Biochemist: The target is a HicA family toxin of a type II toxin-antitoxin system from Pseudomonadota: MYNIQKKRKGKQKCLPYGYNTWQGGAVKQSEFRRWLESQGVDVTNGTNHLKLRYHDKRSVMPRHPGDEIKDTLRKAILKQLGLN

The starting binder is a nanobody: QVQLVESGGGVVQPGRSLRLSCAASGFDFSLMVLGWYRQAPGKQRELVARIDIDGRIRNYADSVKGRFTISRDNSKNTMYLQMNSLKPEDTAVYYCAANDAWTDDDEYKYWGQGTQVTVSS

A model of the two together, with the target as the first chain:
């Protein structure tokens, strides 16, 4: 997470170092949420899930912050938000 | 569009096992809340098991706890129901169901056509 995206870069998408390449130590839900917020994703509480909004796109994620998020779910969320 | 197709139903003797599969297409399967419902003749359709997008959050009807296990394999767009120690009372048409996790409600918008499970001697 050391390559924090600078919002002033505009069209360039800068993913944090290691997010797509994390080995064995899957991304925690709290870490993924923090990264999403750093990208400008709006995060609000739903009944069972966090609701994610980015521009005119939307998605969800689990809200168990100490738990890991599976790679397939994380990738699906990014695709739904247009951040992949 | 979402399509859900159940398979694995059949006629079995009490005490035996069956594994149901639900193959899905047309949506981002990983972001769907999934469930199995069943309907016996003359009865209302009831929830059997559900599994969240996390895959770790699973809920079961009391009548099947300890005997049935719901699971999902997002890489294959498939949900499963392992049914062990089957009883005649488990006889029903079993439906897989799915809903967009965004709606965050108890209703399932998408349904399969069902697969018959019959448990009898």
């Amino acid at each position: 997470m050391y390559n924090i995206q600078k919002k002033r870069k505009g069209k360039q998408k800068c993913l944090p170092y290691g997010y797509n390449t994390w080995q064995g130590g899957a991304v925690k839900q709290s870490e993924f949420r923090r990264w999403l917020e750093s990208q400008g994703v709006d995060v609000t509480n739903g009944t069972n899930h966090l609701k994610l909004r980015y521009h005119d796109k939307r998605s969800v994620m689990p809200r168990h912050p100490g738990d890991e998020i599976k790679d397939t779910l994380r990738k699906a969320i990014l695709k739904q938000l247009g951040l992949n | 569009q979402v399509q859900l197709v159940e398979s694995g139903g059949g006629v079995v003797q009490p005490g035996r096992s069956l594994r149901l599969s639900c193959a899905a297409s047309g949506f981002d399967f990983s972001l769907m809340v999934l469930g199995w419902y069943r309907q016996a003749p003359g009865k209302q359709r009831e929830l059997v098991a559900r599994i969240d997008i996390d895959g770790r959050i699973r809920n079961y009807a009391d009548s099947v706890k300890g005997r049935f296990t719901i699971s999902r394999d997002n890489s294959k767009n498939t949900m499963y129901l392992q049914m062990n120690s089957l009883k005649p009372e488990d006889t029903a048409v079993y439906y897989c169901a799915a809903n967009d996790a965004w709606t965050d409600d108890d209703e399932y918008k998408y349904w399969g056509q069902g697969t018959q499970v019959t448990v009898s001697s």

Where does it sit?

Structural biologist: Across target strands, loops and a helix. Every structure and binding effect here is computed, not measured. Numbering is sequential along each chain, not by antibody convention.

In CDR1, S30 and L31 meet the helix around target L73. In CDR2, D52 hydrogen-bonds to target H49, I53 nestles beside it, and R56 pairs with target D67. In CDR3, W102 lies across the strands and D104 holds the target's T47–H49 loop.

Biochemist: True or false: A101→Y in CDR3 is predicted to outperform the starting design.

Structural biologist: False, it falls far behind and is dropped. Alanine only grazes target H49 and V60, and with tyrosine no reliable complex emerges. There is probably too little room for a ring.

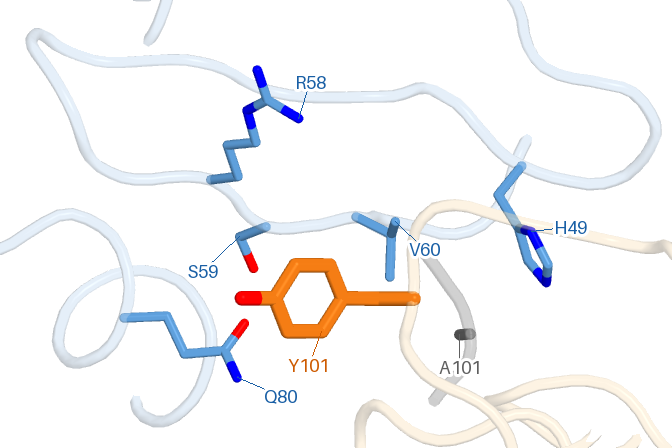
A101→Y, with the old side chain gray, the new one orange, and target residues including H49 and V60 blue. Only one of the repeated predictions is pictured each time, with dashes for its possible hydrogen bonds; only those that persist from model to model count as bonds in the text.

Biochemist: Is I57→T/R58→T/D104→E a predicted downgrade?

Structural biologist: No, an upgrade, and it becomes the best design so far. E104 keeps aspartate's hydrogen bonds and adds one to the backbone of target H49, plausibly through its longer reach. In CDR2, T57 eases away from target H64, while binder position 58 makes no lasting contact either way. The edits come together, so none earns sole credit.

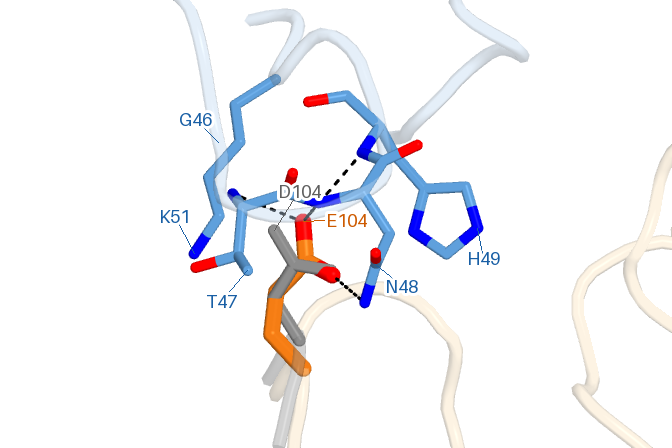
D104→E beside target T47, N48 and H49.

Biochemist: Is W102→F expected to bind more tightly or more loosely than that design?

Structural biologist: More loosely, so tryptophan stays. Phenylalanine keeps the backbone hydrogen bond to target K51 but loses target R53, and binder E104 loosens its hold on target H49. The larger ring seems better at covering the strands' long lysine and arginine side chains.

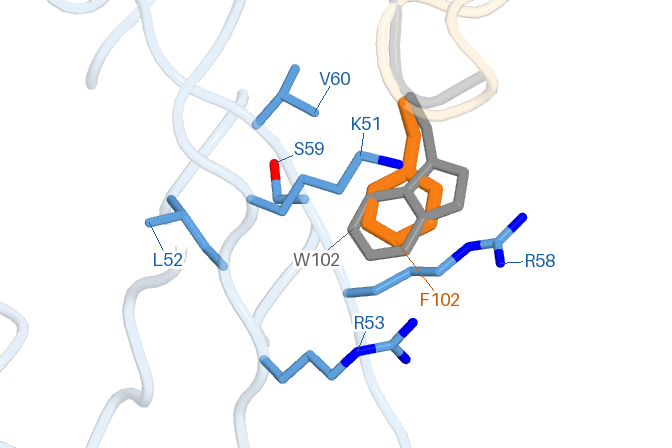
W102→F beside target K51, R53 and R58.

Biochemist: True or false: D28→I/S30→Y/R56→L should beat the best design so far.

Structural biologist: False, it is predicted to do far worse. Binder position 28 still just brushes target Q80, and Y30 leans on target A76. But leucine cannot replace the salt bridge to target D67, and binder L31 and I53 both leave target L73. Either loss could matter.

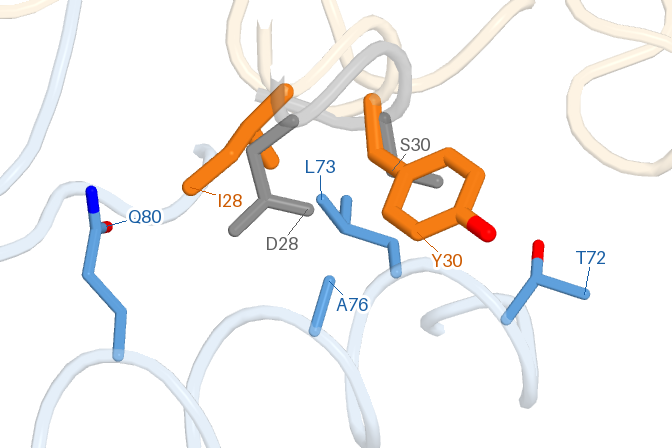
D28→I/S30→Y near target L73, A76 and Q80.

Biochemist: Should W102→D count as a downgrade?

Structural biologist: Yes, a large predicted one. Aspartate forms a salt bridge with target R58 but gives up the ring's packing and the backbone bond to target K51. Matching this patch's positive charge apparently cannot substitute for covering it.

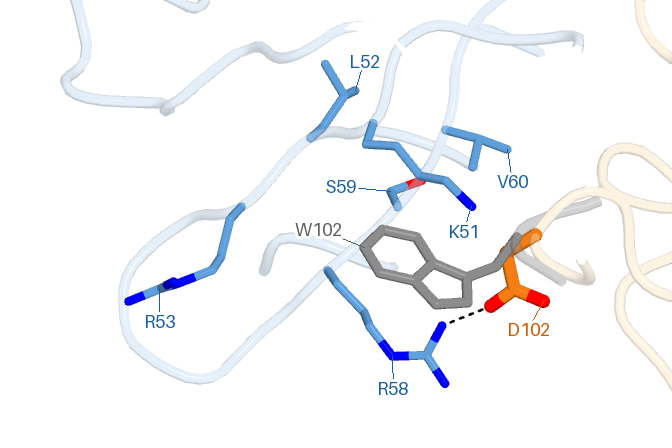
W102→D beside target K51, R58 and V60.

Biochemist: Tighter or looser with S30→I/W102→P/Y108→F?

Structural biologist: Far looser, as modelled. I30 gains helix contact, but framework N74 leaves target T72. P102 retains only target S59 and V60, having neither an aromatic ring nor a backbone NH to donate. Position 108 in CDR3 stays off the interface.

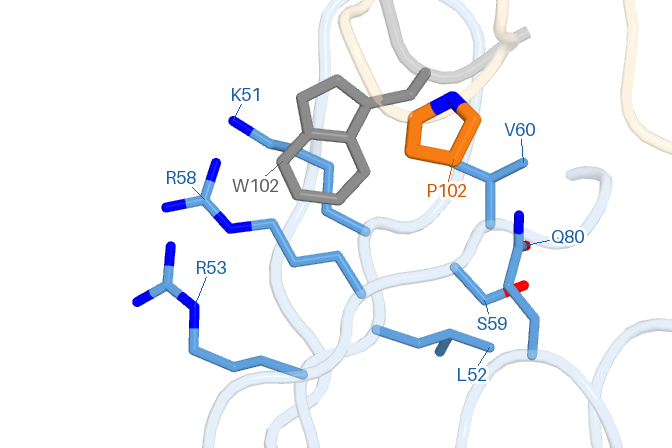
W102→P beside target K51, S59 and V60.

Biochemist: True or false: I53→V/T57→N/A101→P would come out ahead.

Structural biologist: False, the prediction is much worse. I53 spans target H49, M61, P62 and L73, whereas the shorter valine reaches only P62. N57 loses a faint touch on target H64. P101 rests against target H49 and V60 but loses alanine's backbone bond to H49. Lost packing and lost bonding may both contribute.

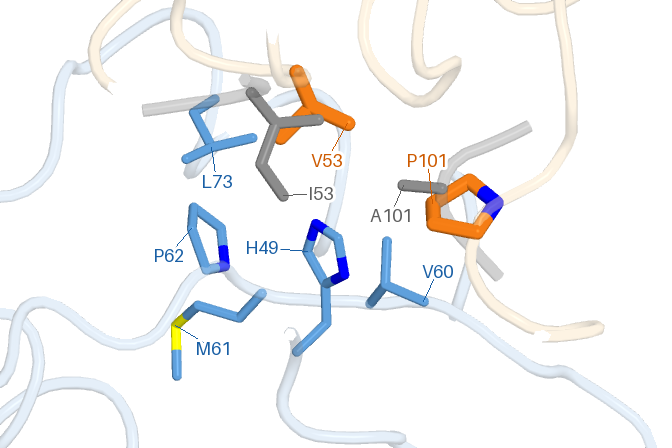
I53→V/A101→P near target H49, V60 and P62.

Biochemist: Is S30→Q alone a step down?

Structural biologist: Yes, a steep one in the predictions. Serine only skims the helix, while glutamine hydrogen-bonds to target T72 and L73. However, binder N74 loses target T72, and binder I53 loses target L73. The longer side chain seems to gain its contacts at its neighbours' expense.

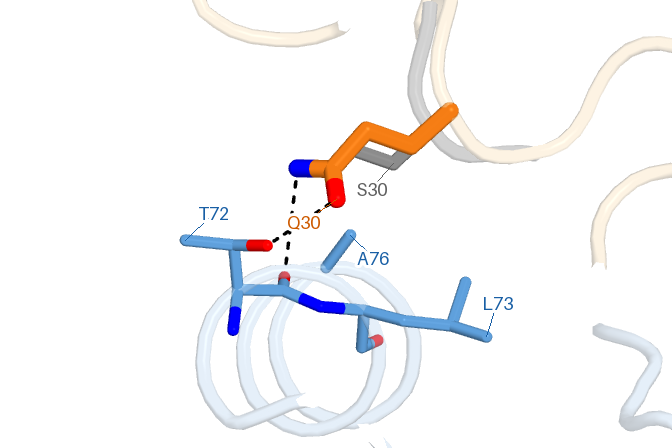
S30→Q beside target T72, L73 and A76.

Biochemist: Does S30→I/R56→I/W102→Y tighten or loosen predicted binding?

Structural biologist: It loosens it. I30 presses against target T72 and L73, but binder L31 and I53 lose L73. I56 forfeits the salt bridge to target D67. Y102 trades packing on target R53 for a hydrogen bond and loses target S59. Any of these could contribute.

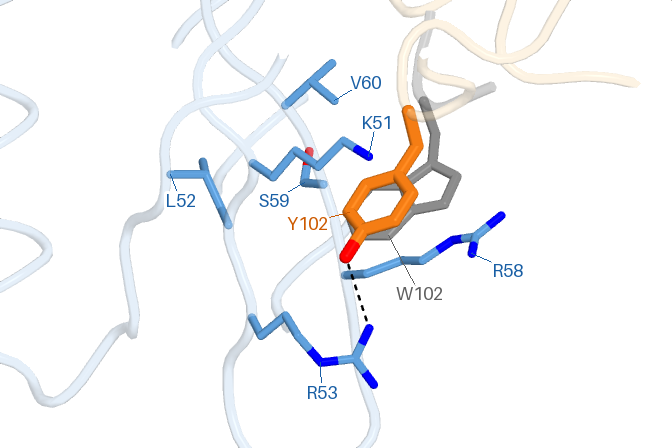
W102→Y beside target K51, R53 and S59.

Biochemist: True or false: S30→A would outperform the best design so far.

Structural biologist: True, by prediction, and it is carried forward with I57→T/R58→T/D104→E. Alanine settles onto target L73, which serine only grazes, without costing other contacts. A small nonpolar group probably suits that leucine better than a hydroxyl does.

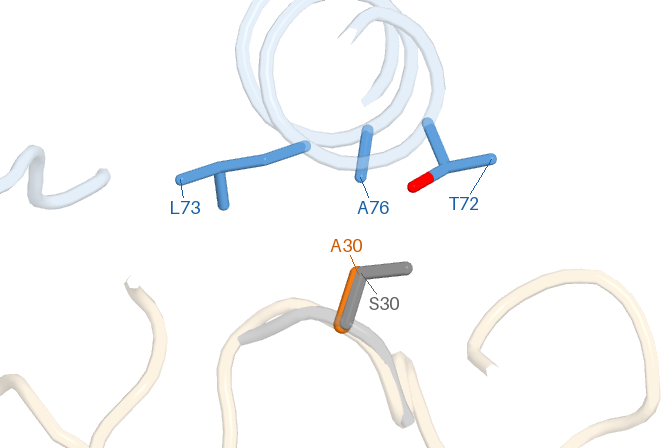
S30→A beside target T72, L73 and A76.

Biochemist: Is L31→Y/I53→Y/D100→S a downgrade?

Structural biologist: Yes, a severe predicted one, with no dependable placement on the target. D100 in CDR3 has no lasting contact to lose, but L31 and I53 both lie against target L73, where two tyrosines may be too bulky.

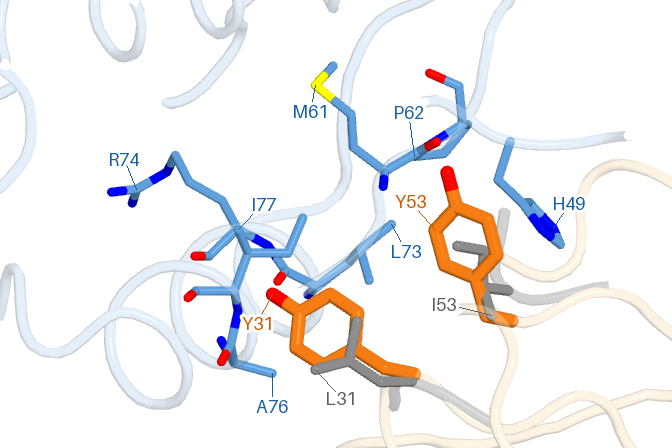
L31→Y/I53→Y laid onto the earlier design's pose, near target M61, L73 and A76.

Biochemist: Would D54→M/W102→N/E104→Y bind more tightly or more loosely?

Structural biologist: Much more loosely, as computed. Position 54 in CDR2 keeps touching target P62. N102 covers only target R58 and S59, while Y104 abandons the target loop for the strands near K51 and V60. Tyrosine there apparently cannot make up for both original anchors.

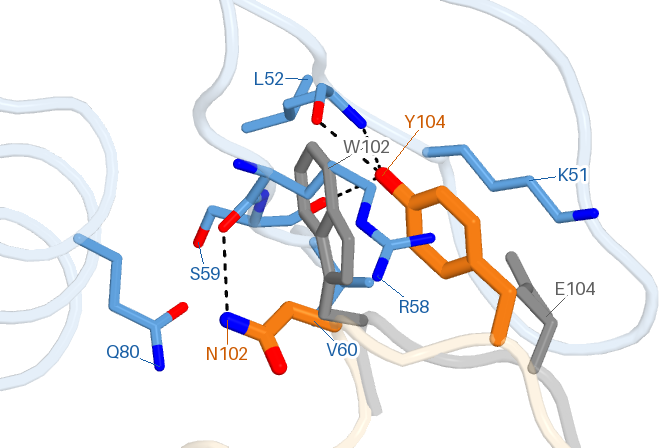
W102→N/E104→Y near target K51, R58 and V60, with the old binder laid onto the new pose.

Biochemist: True or false: D52→N/D54→T/E104→Y would do better.

Structural biologist: False, it is predicted to fare far worse, and its placement is uncertain. Three carboxylates disappear, including those of D52 and E104, which hydrogen-bond to the target's T47–H49 loop. Losing that network is a plausible cause.

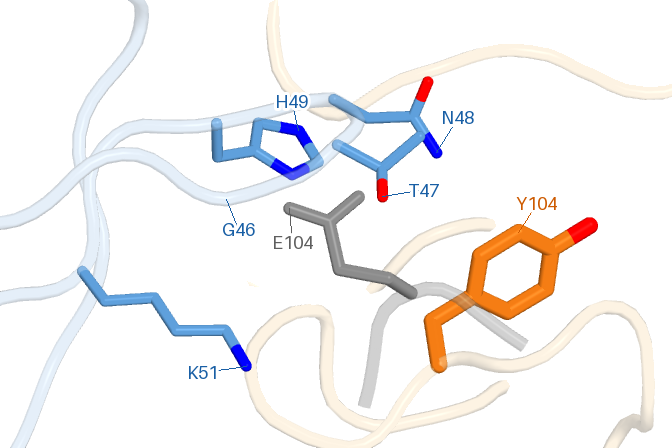
E104→Y near target T47, N48 and H49.

Biochemist: Is D52→Q/A101→S/W102→H a step backward?

Structural biologist: Yes, a large one by prediction. D52 and A101 both bond to target H49, and W102 covers the neighbouring strands. The mutant yields no trustworthy complex, so the responsible edit is unclear.

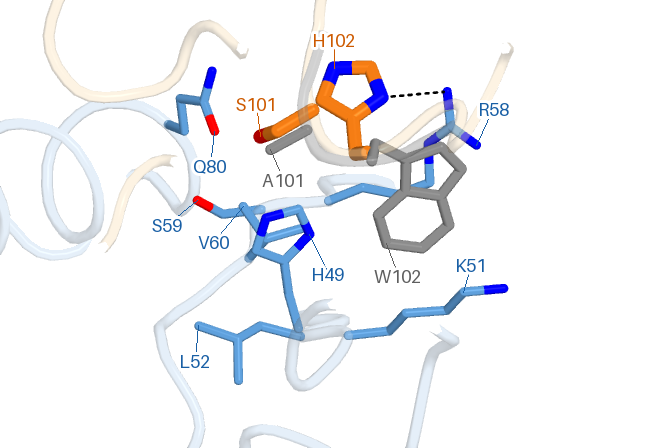
A101→S/W102→H near target H49, K51 and V60.

Biochemist: Is W102→Y/T103→P/E104→D expected to be tighter or looser?

Structural biologist: Looser. Y102 hydrogen-bonds to target R58 but loses target R53, S59 and the backbone bond to K51. Binder position 103 gains only a faint touch on K51. D104 still bonds well to the target loop, so the contacts point toward the lost tryptophan without isolating it.

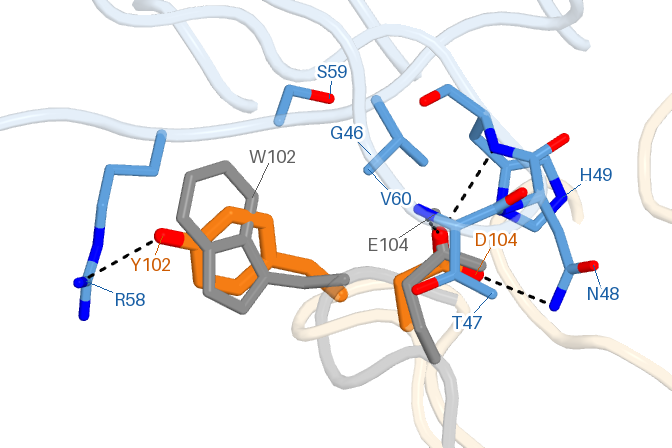
W102→Y/E104→D near target N48, H49 and R58.

Biochemist: True or false: I53→W/W102→H/E104→Y would beat the best design so far.

Structural biologist: False, it trails badly in the predictions and finds no convincing pose. Tryptophan may overfill I53's place by target M61 and P62, histidine offers the strands less surface, and tyrosine lacks the loop-binding carboxylate.

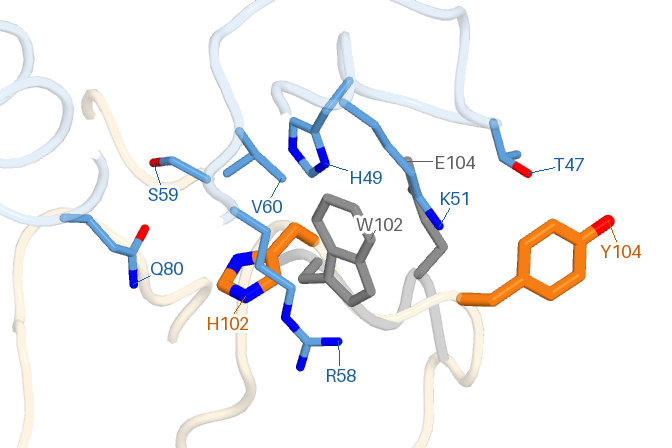
W102→H/E104→Y laid onto the earlier design's pose, near target H49, K51 and R58.

Biochemist: Should M32→Y/E107→D/Y108→F count as a downgrade?

Structural biologist: No, a predicted upgrade, and all three edits are kept. Position 32 in CDR1 and positions 107 and 108 in CDR3 make no lasting target contact before or after, and binder E104 even loses a hydrogen bond to target N48. The contacts do not explain the gain.

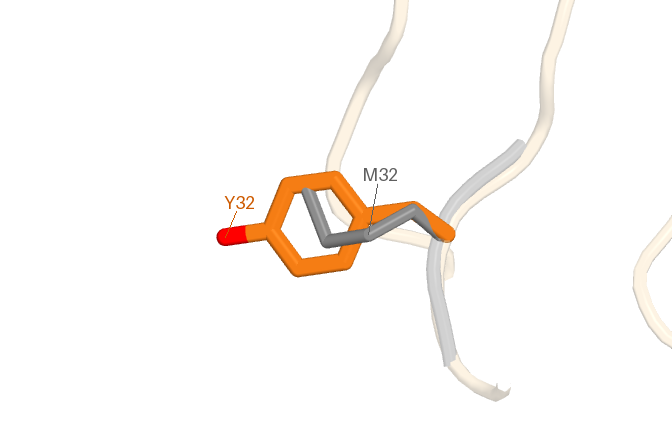
M32→Y, with no target residue close enough to be drawn.

Biochemist: Tighter or looser with L31→I/D52→P/R56→P?

Structural biologist: Far looser, as modelled. I31 keeps target Q80 but loses A76, P52 gives up target H49, and P56 loses a light touch on target D67 and E68. Two prolines may also distort CDR2.

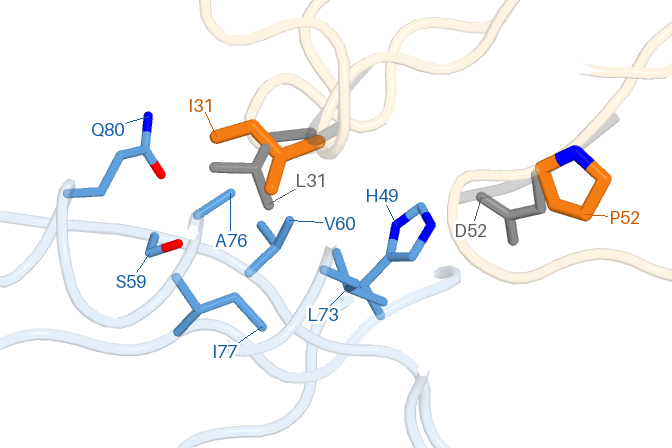
L31→I/D52→P near target H49, A76 and Q80.

Biochemist: Which design is best overall?

Structural biologist: The one combining S30→A/M32→Y/I57→T/R58→T/D104→E/E107→D/Y108→F. It is predicted to bind far better than the start, with a confidently modelled interface: QVQLVESGGGVVQPGRSLRLSCAASGFDFALYVLGWYRQAPGKQRELVARIDIDGRTTNYADSVKGRFTISRDNSKNTMYLQMNSLKPEDTAVYYCAANDAWTEDDDFKYWGQGTQVTVSS

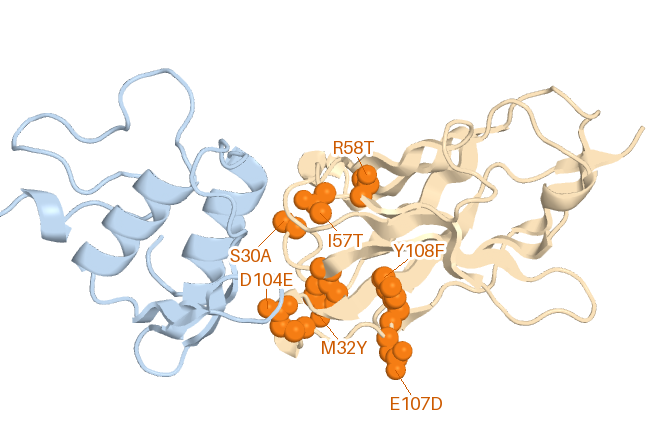
The final complex, with the target pale blue, the binder pale orange, and side chains that differ from the start as orange spheres.

Biochemist: What does this target want from a binder?

Structural biologist: The predictions favor tryptophan at 102 across the target strands, and an acidic side chain at 104, glutamate in the best design, against the T47–H49 loop. They favor keeping aspartate at 52 and a small alanine at 101 bonded to target H49, isoleucine at 53 among target M61, P62 and L73, and leucine at 31 on the helix. Position 30 does best with alanine, which leaves framework N74 on target T72.

They disfavor bulk at 30 or 101 and smaller replacements for W102. Mutants with aromatics at 31, 53 or 104, prolines in the contact loops, or no R56 also lose, though those edits always come with others. Above all, they disfavor new contacts gained by displacing existing ones.